# Shaping a minibinder against a Roadblock/LAMTOR2 domain protein

The target is a Roadblock/LAMTOR2 domain-containing protein from Thiotrichales bacteria. The site considered here comprises a helix, a neighbouring β-strand and adjoining loops.

Target sequence: MALLSTTQIKQVELRLGKLLDDCNAIDASVVATLDGHLVAMRQKANQYSLERLATMGSTLMSLGDTITAELRMGNCENVISENKGGIIAFMHVNKDLVLVSLTTHKNALGMLLSYSRRYAEELAQIVTA

The starting minibinder, 73 residues long: SVIVDIPARGDPEAGLRALYRVLAPFSERAARRARDAARRVLEQFPDDSVLRFTFDPGADGSEPRLPIRIFQQ

Predicted starting complex, target first:
Amino acid sequence: MALLSTTQIKQVELRLGKLLDDCNAIDASVVATLDGHLVAMRQKANQYSLERLATMGSTLMSLGDTITAELRMGNCENVISENKGGIIAFMHVNKDLVLVSLTTHKNALGMLLSYSRRYAEELAQIVTA
Amino acid sequence: SVIVDIPARGDPEAGLRALYRVLAPFSERAARRARDAARRVLEQFPDDSVLRFTFDPGADGSEPRLPIRIFQQ
Repeated sequence: MALLSTTQIKQVELRLGKLLDDCNAIDASVVATLDGHLVAMRQKANQYSLERLATMGSTLMSLGDTITAELRMGNCENVISENKGGIIAFMHVNKDLVLVSLTTHKNALGMLLSYSRRYAEELAQIVTA
Repeated sequence: SVIVDIPARGDPEAGLRALYRVLAPFSERAARRARDAARRVLEQFPDDSVLRFTFDPGADGSEPRLPIRIFQQ
């Protein structure tokens, strides 16, 4: 919110739409702040609690960042949640923003990670001053 | 690499102690903070959750890795 202009938010929303169009396996995706605030979102026909995804993303990425910062191992690359209903990938967009992507296809982990990483890099370009 | 699984069910403190022991040689401060943070994560997720850390600190000295997964049993 305070990090992004209205134009940047709209560009992020459009890019999330392209992510879902380009990767059929991805059912929902959000961009959130590390404190759990939802910035932008896109989902297909199924309704998910996108605020809960943002909160899960902030909690898990903060854990990873705490560990890697204390060990001087660089940034946490990603976190993966494997659930009965699917797989969720959490990735940094930058130091303040997280991309969260969800698939209900349990065999789509590789595509989920590959597309999420590519789009996290593109999103980082949109949000950088 | 070393894998630490911390189930929320049963005795999560055993898994949290294992996490501490893996990290303490690198930094006791990091081990304490990671253990405390992992405890808070397990409190927020369903009780059938397992928090997994995979540590690869030395196989490639220029690229240490710390994959984190949380999954239901």

All structures and effects on binding described here come from computation rather than experiment. Each trial alters the best design so far, called the incumbent, and is compared with it. Replacements always refer to the binder.

## 1. Ile70→Thr

The starting design cannot be placed reliably on the target, so its contacts are unknown. What happens when Ile70→Thr puts a smaller, polar side chain in its third strand?

Predicted binding is essentially unchanged, and the start remains the incumbent. Placement is still uncertain, though threonine's similar β-branched shape may explain the tolerance.

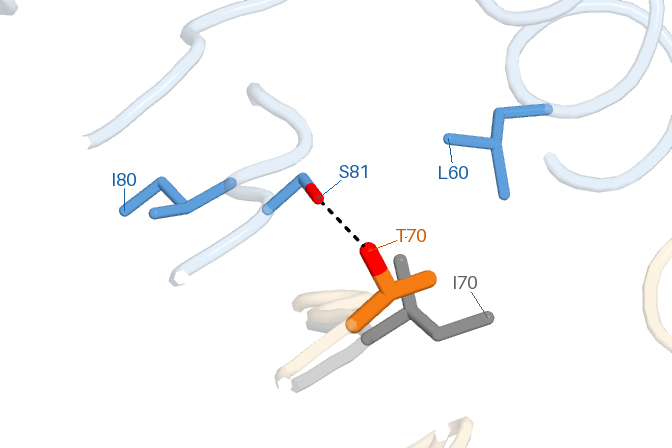
Ile70→Thr is shown with the old side chain gray, the new one orange, and target Leu60, Ile80 and Ser81 blue. The close-ups each come from a single predicted structure, whose polar contacts are dashed; the text follows the consensus of the predictions, so the two can differ.

## 2. Ile70→Glu

How does a negative charge fare at the same position, through Ile70→Glu?

It ranks worse and is dropped. No dependable contacts emerge, but glutamate generally suits strands less well than isoleucine or threonine, which may contribute.

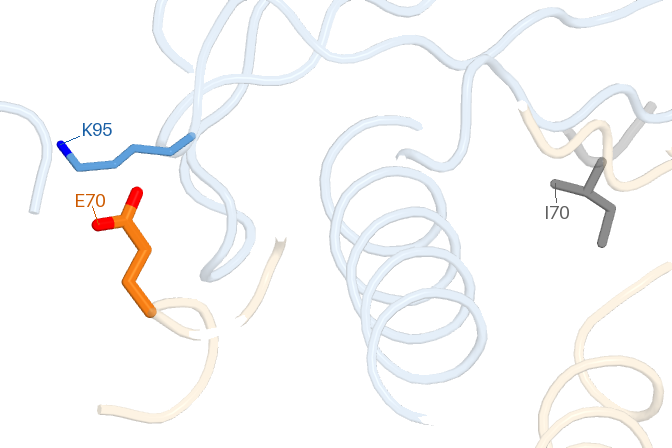
Ile70→Glu appears with target Lys95, the old binder overlaid on the new pose.

## 3. Ala34→Leu

Ala34 lies in the binder's second helix, with no known partner. What does the added hydrophobic bulk of Ala34→Leu do?

Predicted binding is reduced, so alanine stays. The complex remains ill defined, and a shortage of room is only one possible explanation.

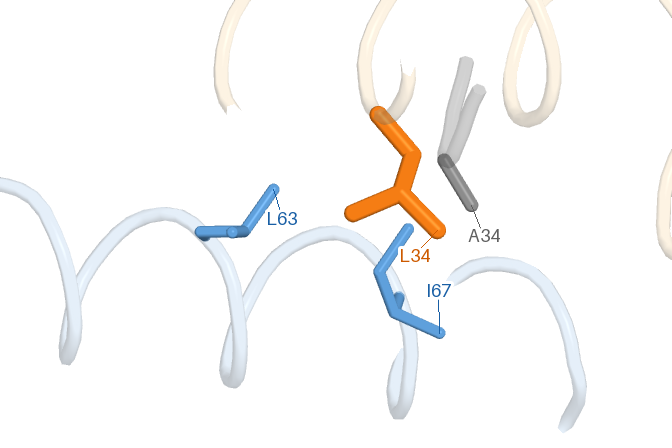
Ala34→Leu is shown with target Leu63 and Ile67.

## 4. Arg29→Leu

Earlier in that helix, Arg29→Leu removes a positive charge whose contacts are unknown. Does the charge matter?

The variant ranks about level with the incumbent and is not kept. With placement still unresolved, contacts offer no explanation.

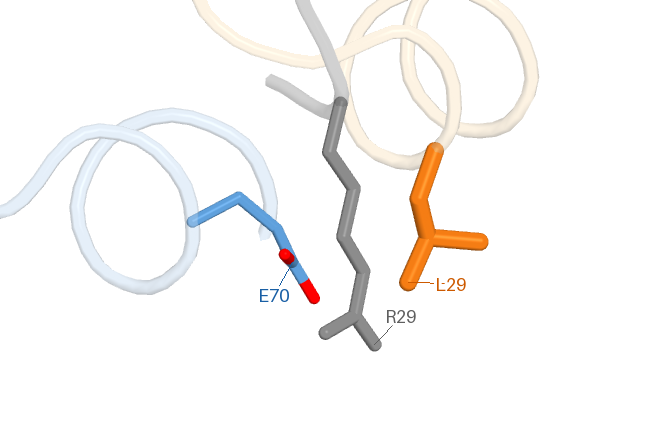
Arg29→Leu is shown with target Glu70.

## 5. Ser27→Ile, Ala34→Met and Ile68→Leu

What comes of combining Ser27→Ile in a loop, Ala34→Met in the second helix and Ile68→Leu in the third strand, all without established partners?

The combination underperforms in silico and is discarded. It yields no trustworthy arrangement, and the loss cannot be assigned to any one replacement.

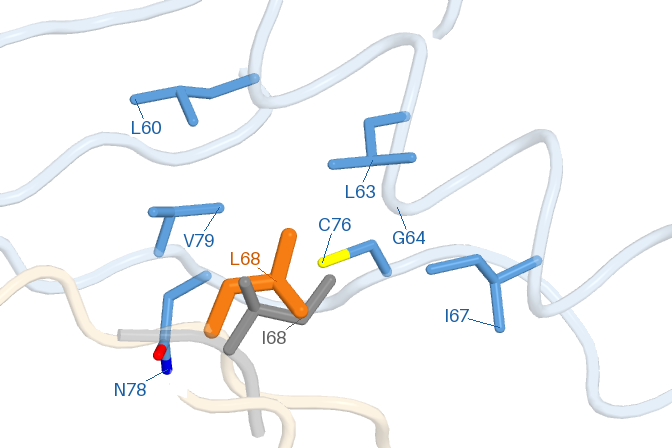
Ile68→Leu appears among target residues including Leu60, Ile67, Cys76 and Val79.

## 6. Phe45→Arg

Phe45, also of unknown contacts, occupies the loop after the binder's second helix. What if Phe45→Arg trades its aromatic ring for a charged chain?

The predicted effect is negative, and phenylalanine stays. Lost hydrophobic surface could be responsible, although the modelled complex is too uncertain to show this.

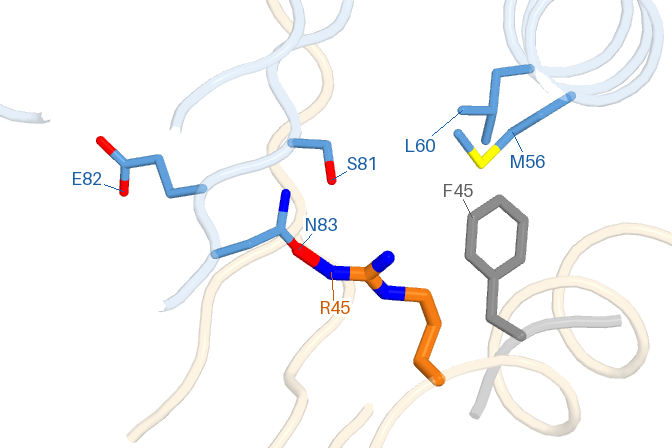
Phe45→Arg is shown with target Met56, Leu60, Ser81, Glu82 and Asn83.

## 7. Gln44→Phe

Gln44 ends the binder's second helix and has no assigned partner. How does Gln44→Phe affect the design?

Predicted binding is about the same, so the incumbent stands. Contacts do become discernible: Phe44 rests against target Thr55 and Thr59, and its backbone hydrogen-bonds to target Arg52. A more definite placement need not rank better.

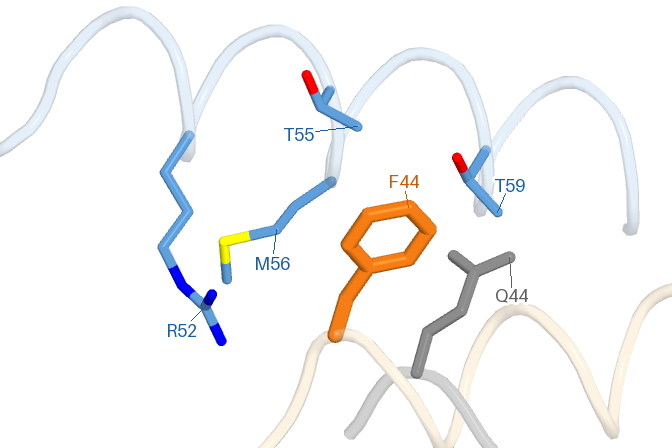
Gln44→Phe is shown with target Arg52, Thr55, Met56 and Thr59.

## 8. Ala30→Ser, Leu51→Arg and Phe71→Leu

With the incumbent's contacts still unknown, Ala30→Ser alters the second helix, Leu51→Arg the second strand and Phe71→Leu the third. What is their joint effect?

Together they are predicted to weaken binding, and none is retained. No reliable complex is available to help separate their contributions.

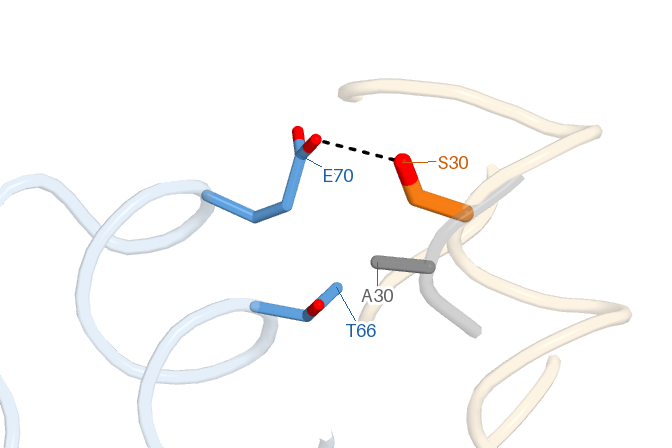
Ala30→Ser appears with target Thr66 and Glu70, the old binder overlaid on the new pose.

## 9. Ala37→Gln

Midway along the second helix, Ala37→Gln exchanges a methyl group of unknown contacts for a longer, amide-tipped chain. What follows?

Predicted binding is improved, and this design becomes the incumbent. Gln37 lies against target Leu63 and hydrogen-bonds to target Thr66. Its reach and polar tip probably help fix one helix against the other.

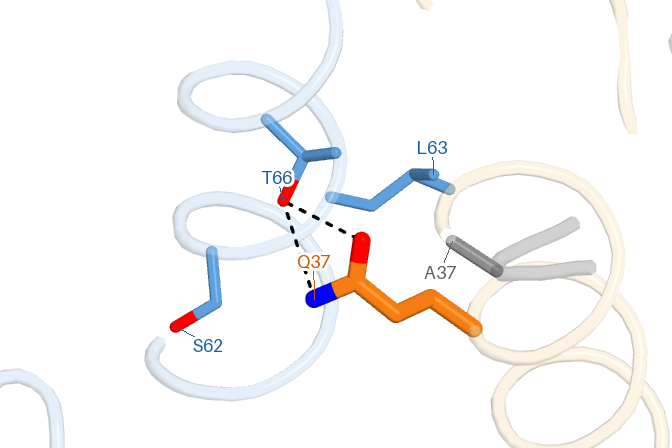
Ala37→Gln is shown with target Ser62, Leu63 and Thr66.

## 10. Phe26→Ile, Phe55→Trp and Phe71→Tyr

In the binder, first-helix Phe26 meets target Leu71, second-strand Phe55 grazes target Ile67, and third-strand Phe71 leans on target Glu82. How do Phe26→Ile, Phe55→Trp and Phe71→Tyr fare together?

They rank worse and are set aside. The binder's placement becomes uncertain again, suggesting a disturbed fit without revealing which replacement disturbs it.

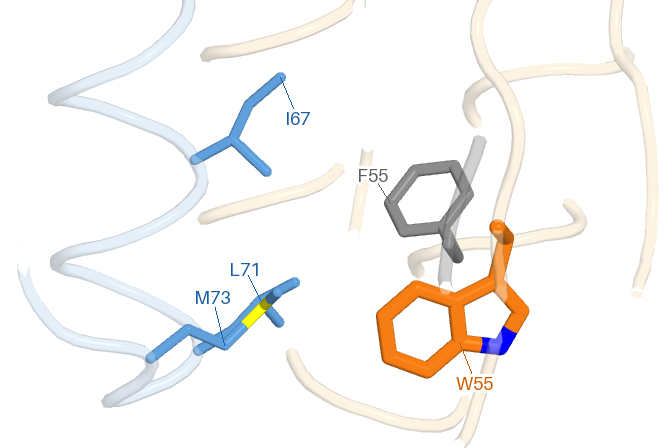
Phe55→Trp is shown with target Ile67, Leu71 and Met73.

## 11. Gln44→Val

Binder Gln44 now touches and hydrogen-bonds to target Thr59, while its backbone bonds to target Arg52. What does the shorter, nonpolar side chain of Gln44→Val bring?

The design ranks far better and takes over as incumbent. Val44 keeps the backbone bond but exchanges Thr59 for target Thr55 and Met56. Binder Arg40, Phe45 and Leu66 gain contacts with target Thr59, Phe90 and Met73, respectively, while binder Gln72 loses its packing against target Lys84.

A compact hydrophobic group probably lets the wider interface settle, outweighing the lost hydrogen bond. Phenylalanine brought no such gain, but it is bulkier and was tried without Gln37.

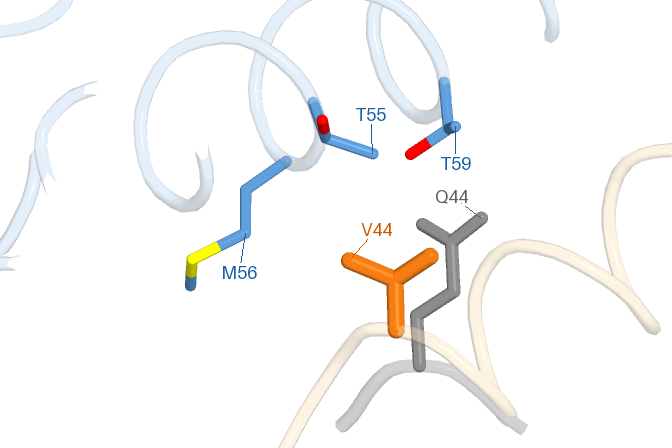
Gln44→Val is shown with target Thr55, Met56 and Thr59.

## 12. Phe26→His, Phe53→Leu and Arg69→Tyr

Binder Phe26 contacts target Leu71, second-strand Phe53 contacts target Leu63 and Ile67, and third-strand Arg69 forms a salt bridge with target Glu82. Where do Phe26→His, Phe53→Leu and Arg69→Tyr leave the design?

It outperforms the incumbent in silico, and all three carry forward. His26 still meets target Leu71, and Leu53 keeps only target Ile67. Tyr69 lies against target Ile80 and Glu82, hydrogen-bonding to the latter. That blend of packing and polar contact may compensate for the salt bridge, but no replacement is tested alone.

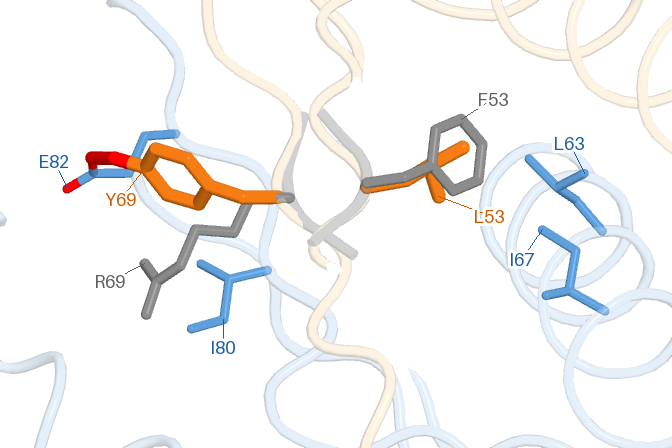
Arg69→Tyr and Phe53→Leu are shown with target Leu63, Ile67, Ile80 and Glu82.

## 13. Gln37→Val

Binder Gln37 now touches target Leu63 and hydrogen-bonds to target Thr66 and the backbone of Ser62. What does Gln37→Val do here?

Predicted binding is sharply reduced, so glutamine stays. Val37 touches target Ser62 and Leu63, but the hydrogen bonds vanish, which is the likely cost. Binder Ser27, Leu53 and Phe55 also lose contacts, and new salt bridges from binder Arg29 and Arg33 to target Glu70 do not make up the difference.

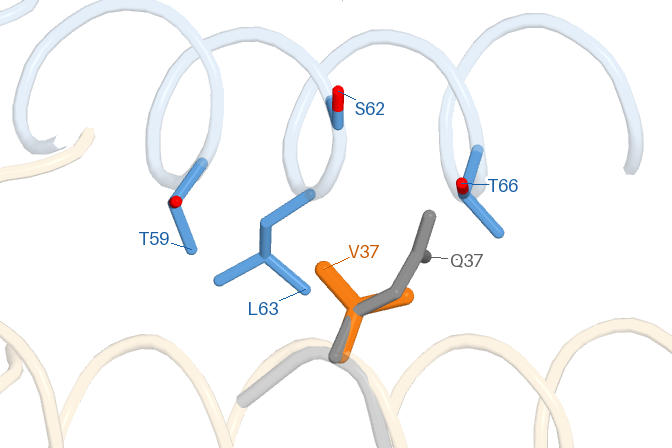
Gln37→Val is shown with target Thr59, Ser62, Leu63 and Thr66.

## 14. Pro67→Tyr

Pro67, in a binder loop, only brushes target Glu77 and Asn78. Does the large ring of Pro67→Tyr make a difference?

The predicted effect is roughly neutral, and proline is retained. Tyr67 settles against target Glu77 and binder Leu66 reaches target Cys76, but these contacts apparently add little overall.

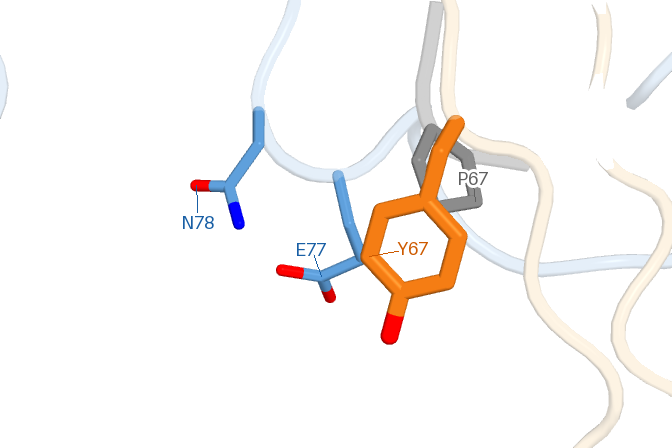
Pro67→Tyr is shown with target Glu77 and Asn78.

## 15. Gln37→Ala

Gln37→Ala trims the side chain that engages target Ser62, Leu63 and Thr66. How does the original residue fare in the present design?

It ranks worse and is not adopted. Ala37 touches only target Leu63, and binder Leu23, Ser27 and Arg40 lose contacts, although the salt bridges to target Glu70 appear again. Since neither alanine nor valine has a hydrogen-bonding side chain, the amide seems to be what this spot favors.

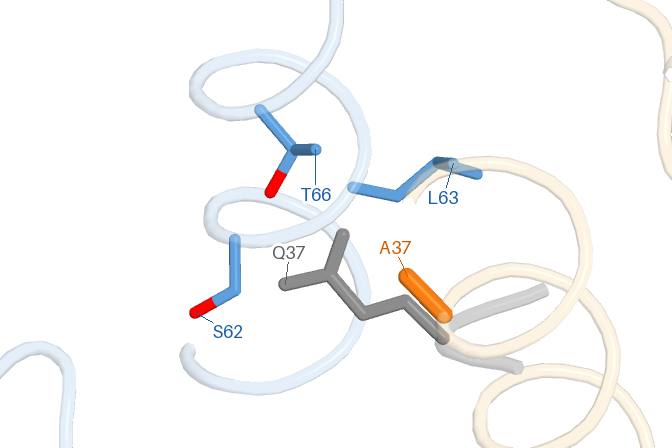
Gln37→Ala is shown with target Ser62, Leu63 and Thr66.

## 16. Phe71→Leu

Binder Phe71 now makes only glancing contact with target Glu82. What happens with Phe71→Leu on its own?

It is predicted to weaken binding, so the incumbent holds. The leucine skims Glu82 just as lightly, but binder Tyr69 loses its packing and hydrogen bond there. Binder Leu53 shifts from target Ile67 to Leu63, and binder Ala34 meets Ile67. The ring may act indirectly, by keeping its neighbours in position.

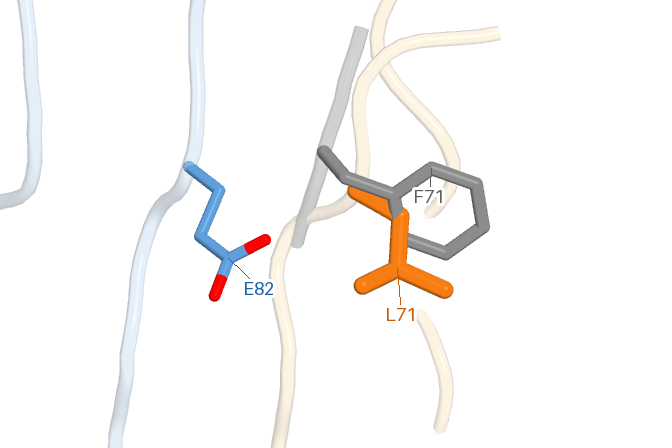
Phe71→Leu is shown with target Glu82.

## 17. Phe45→Leu

Binder Phe45 sits against target Met56, Leu60 and Phe90. Phe45→Leu keeps the position hydrophobic but makes it smaller; how does that compare?

It underperforms badly in silico and is rejected. Leu45 scarcely reaches target Met56, binder Gln37 loses its bond to target Ser62, and binder Arg40 and Leu53 lose contacts. Taken with the arginine result, this suggests that the patch needs a large nonpolar surface.

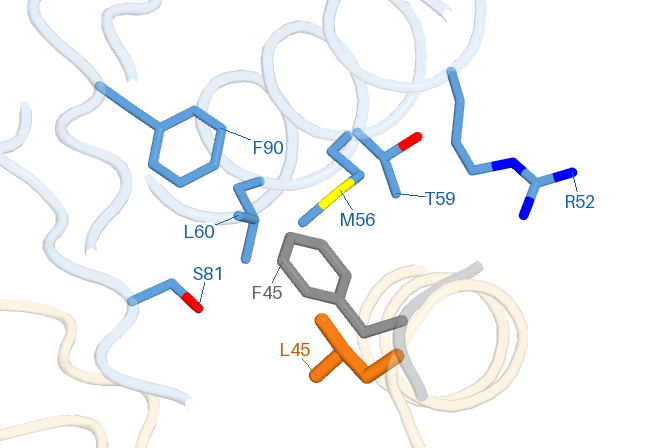
Phe45→Leu appears among target residues including Met56, Leu60 and Phe90.

## 18. Ala34→Val

Binder Ala34 lies just within reach of target Leu63, Thr66 and Ile67. What results from enlarging it modestly with Ala34→Val?

The predicted effect is strongly negative, and alanine remains. Val34 presses on target Ile67, binder Val41 meets target Leu63, and the salt bridges to target Glu70 form. However, binder Leu23, Ser27 and Arg33 lose packing against target Ile67, Glu70 and Thr66, respectively. Extra bulk probably shifts the helices out of their fit, consistent with the earlier leucine result.

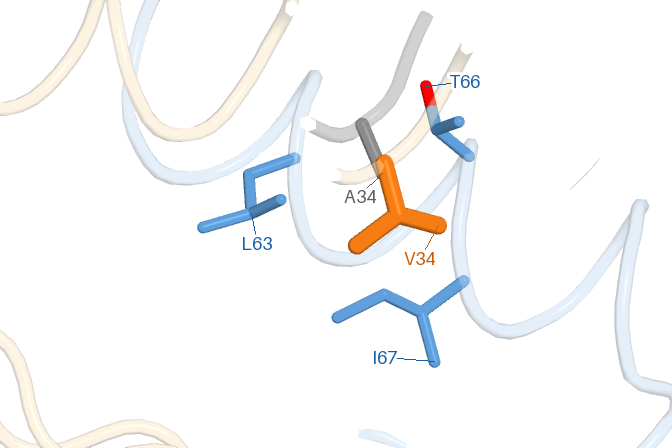
Ala34→Val is shown with target Leu63, Thr66 and Ile67.

## 19. Val44→Ile

Binder Val44 contacts target Thr55 and Met56, with its backbone bonded to target Arg52. What is the extra carbon of Val44→Ile worth?

Predicted binding is practically unchanged, so valine stays. Ile44 preserves those interactions and adds target Thr59, suggesting that either β-branched hydrophobic residue covers this spot adequately.

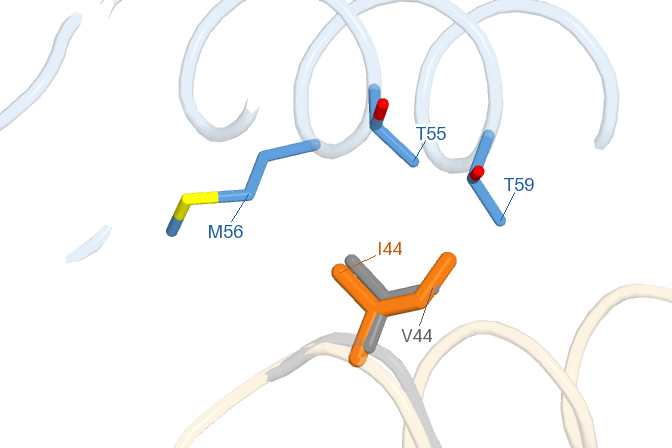
Val44→Ile is shown with target Thr55, Met56 and Thr59.

## The resulting design

The best design overall comes from trial 12 and carries Phe26→His, Ala37→Gln, Gln44→Val, Phe53→Leu and Arg69→Tyr. It ranks far better than the start, and its interface is predicted with confidence.

Final sequence: SVIVDIPARGDPEAGLRALYRVLAPHSERAARRARDQARRVLEVFPDDSVLRLTFDPGADGSEPRLPIYIFQQ

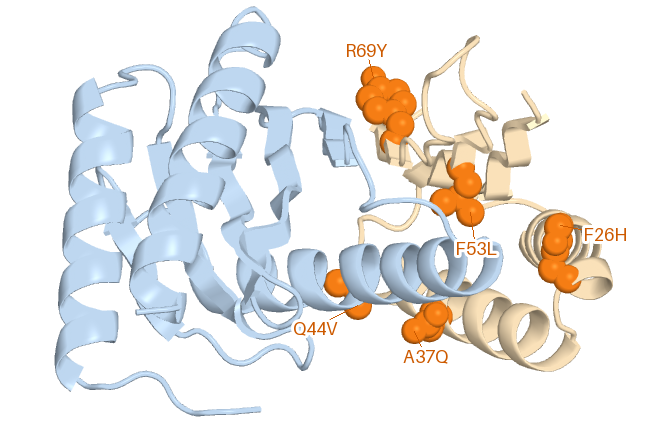
The whole final complex is shown with the target pale blue, the binder pale orange, and side chains that differ from the start as orange spheres.

## What this target wants from a binder

Along the target's helix, the predictions favor glutamine at binder position 37, where it hydrogen-bonds to target Ser62 and Thr66. They favor valine or isoleucine at 44, against target Thr55 and Met56, and phenylalanine at 45, covering target Met56, Leu60 and Phe90. Position 34 does best as a small alanine. Binder Leu23, His26, Leu53, Phe55 and Leu66 supply mostly hydrophobic cover around target Ile67 and Leu71, though their individual importance is untested.

Along the target's strand, the model pairs the backbones of binder Ile68, Ile70 and Gln72 with target Asn78, Ile80 and Glu82. The favored design keeps phenylalanine at binder position 71 and has tyrosine at 69, the latter supported only as part of a combined replacement.

The predictions argue against enlarging binder position 34, removing the amide at 37, putting leucine or arginine at 45, or putting leucine at 71. Glutamate at 70 is also disfavored, though tried only in the starting design. Salt bridges to target Glu70 do not rescue predicted binding when the fit between the helices is disturbed.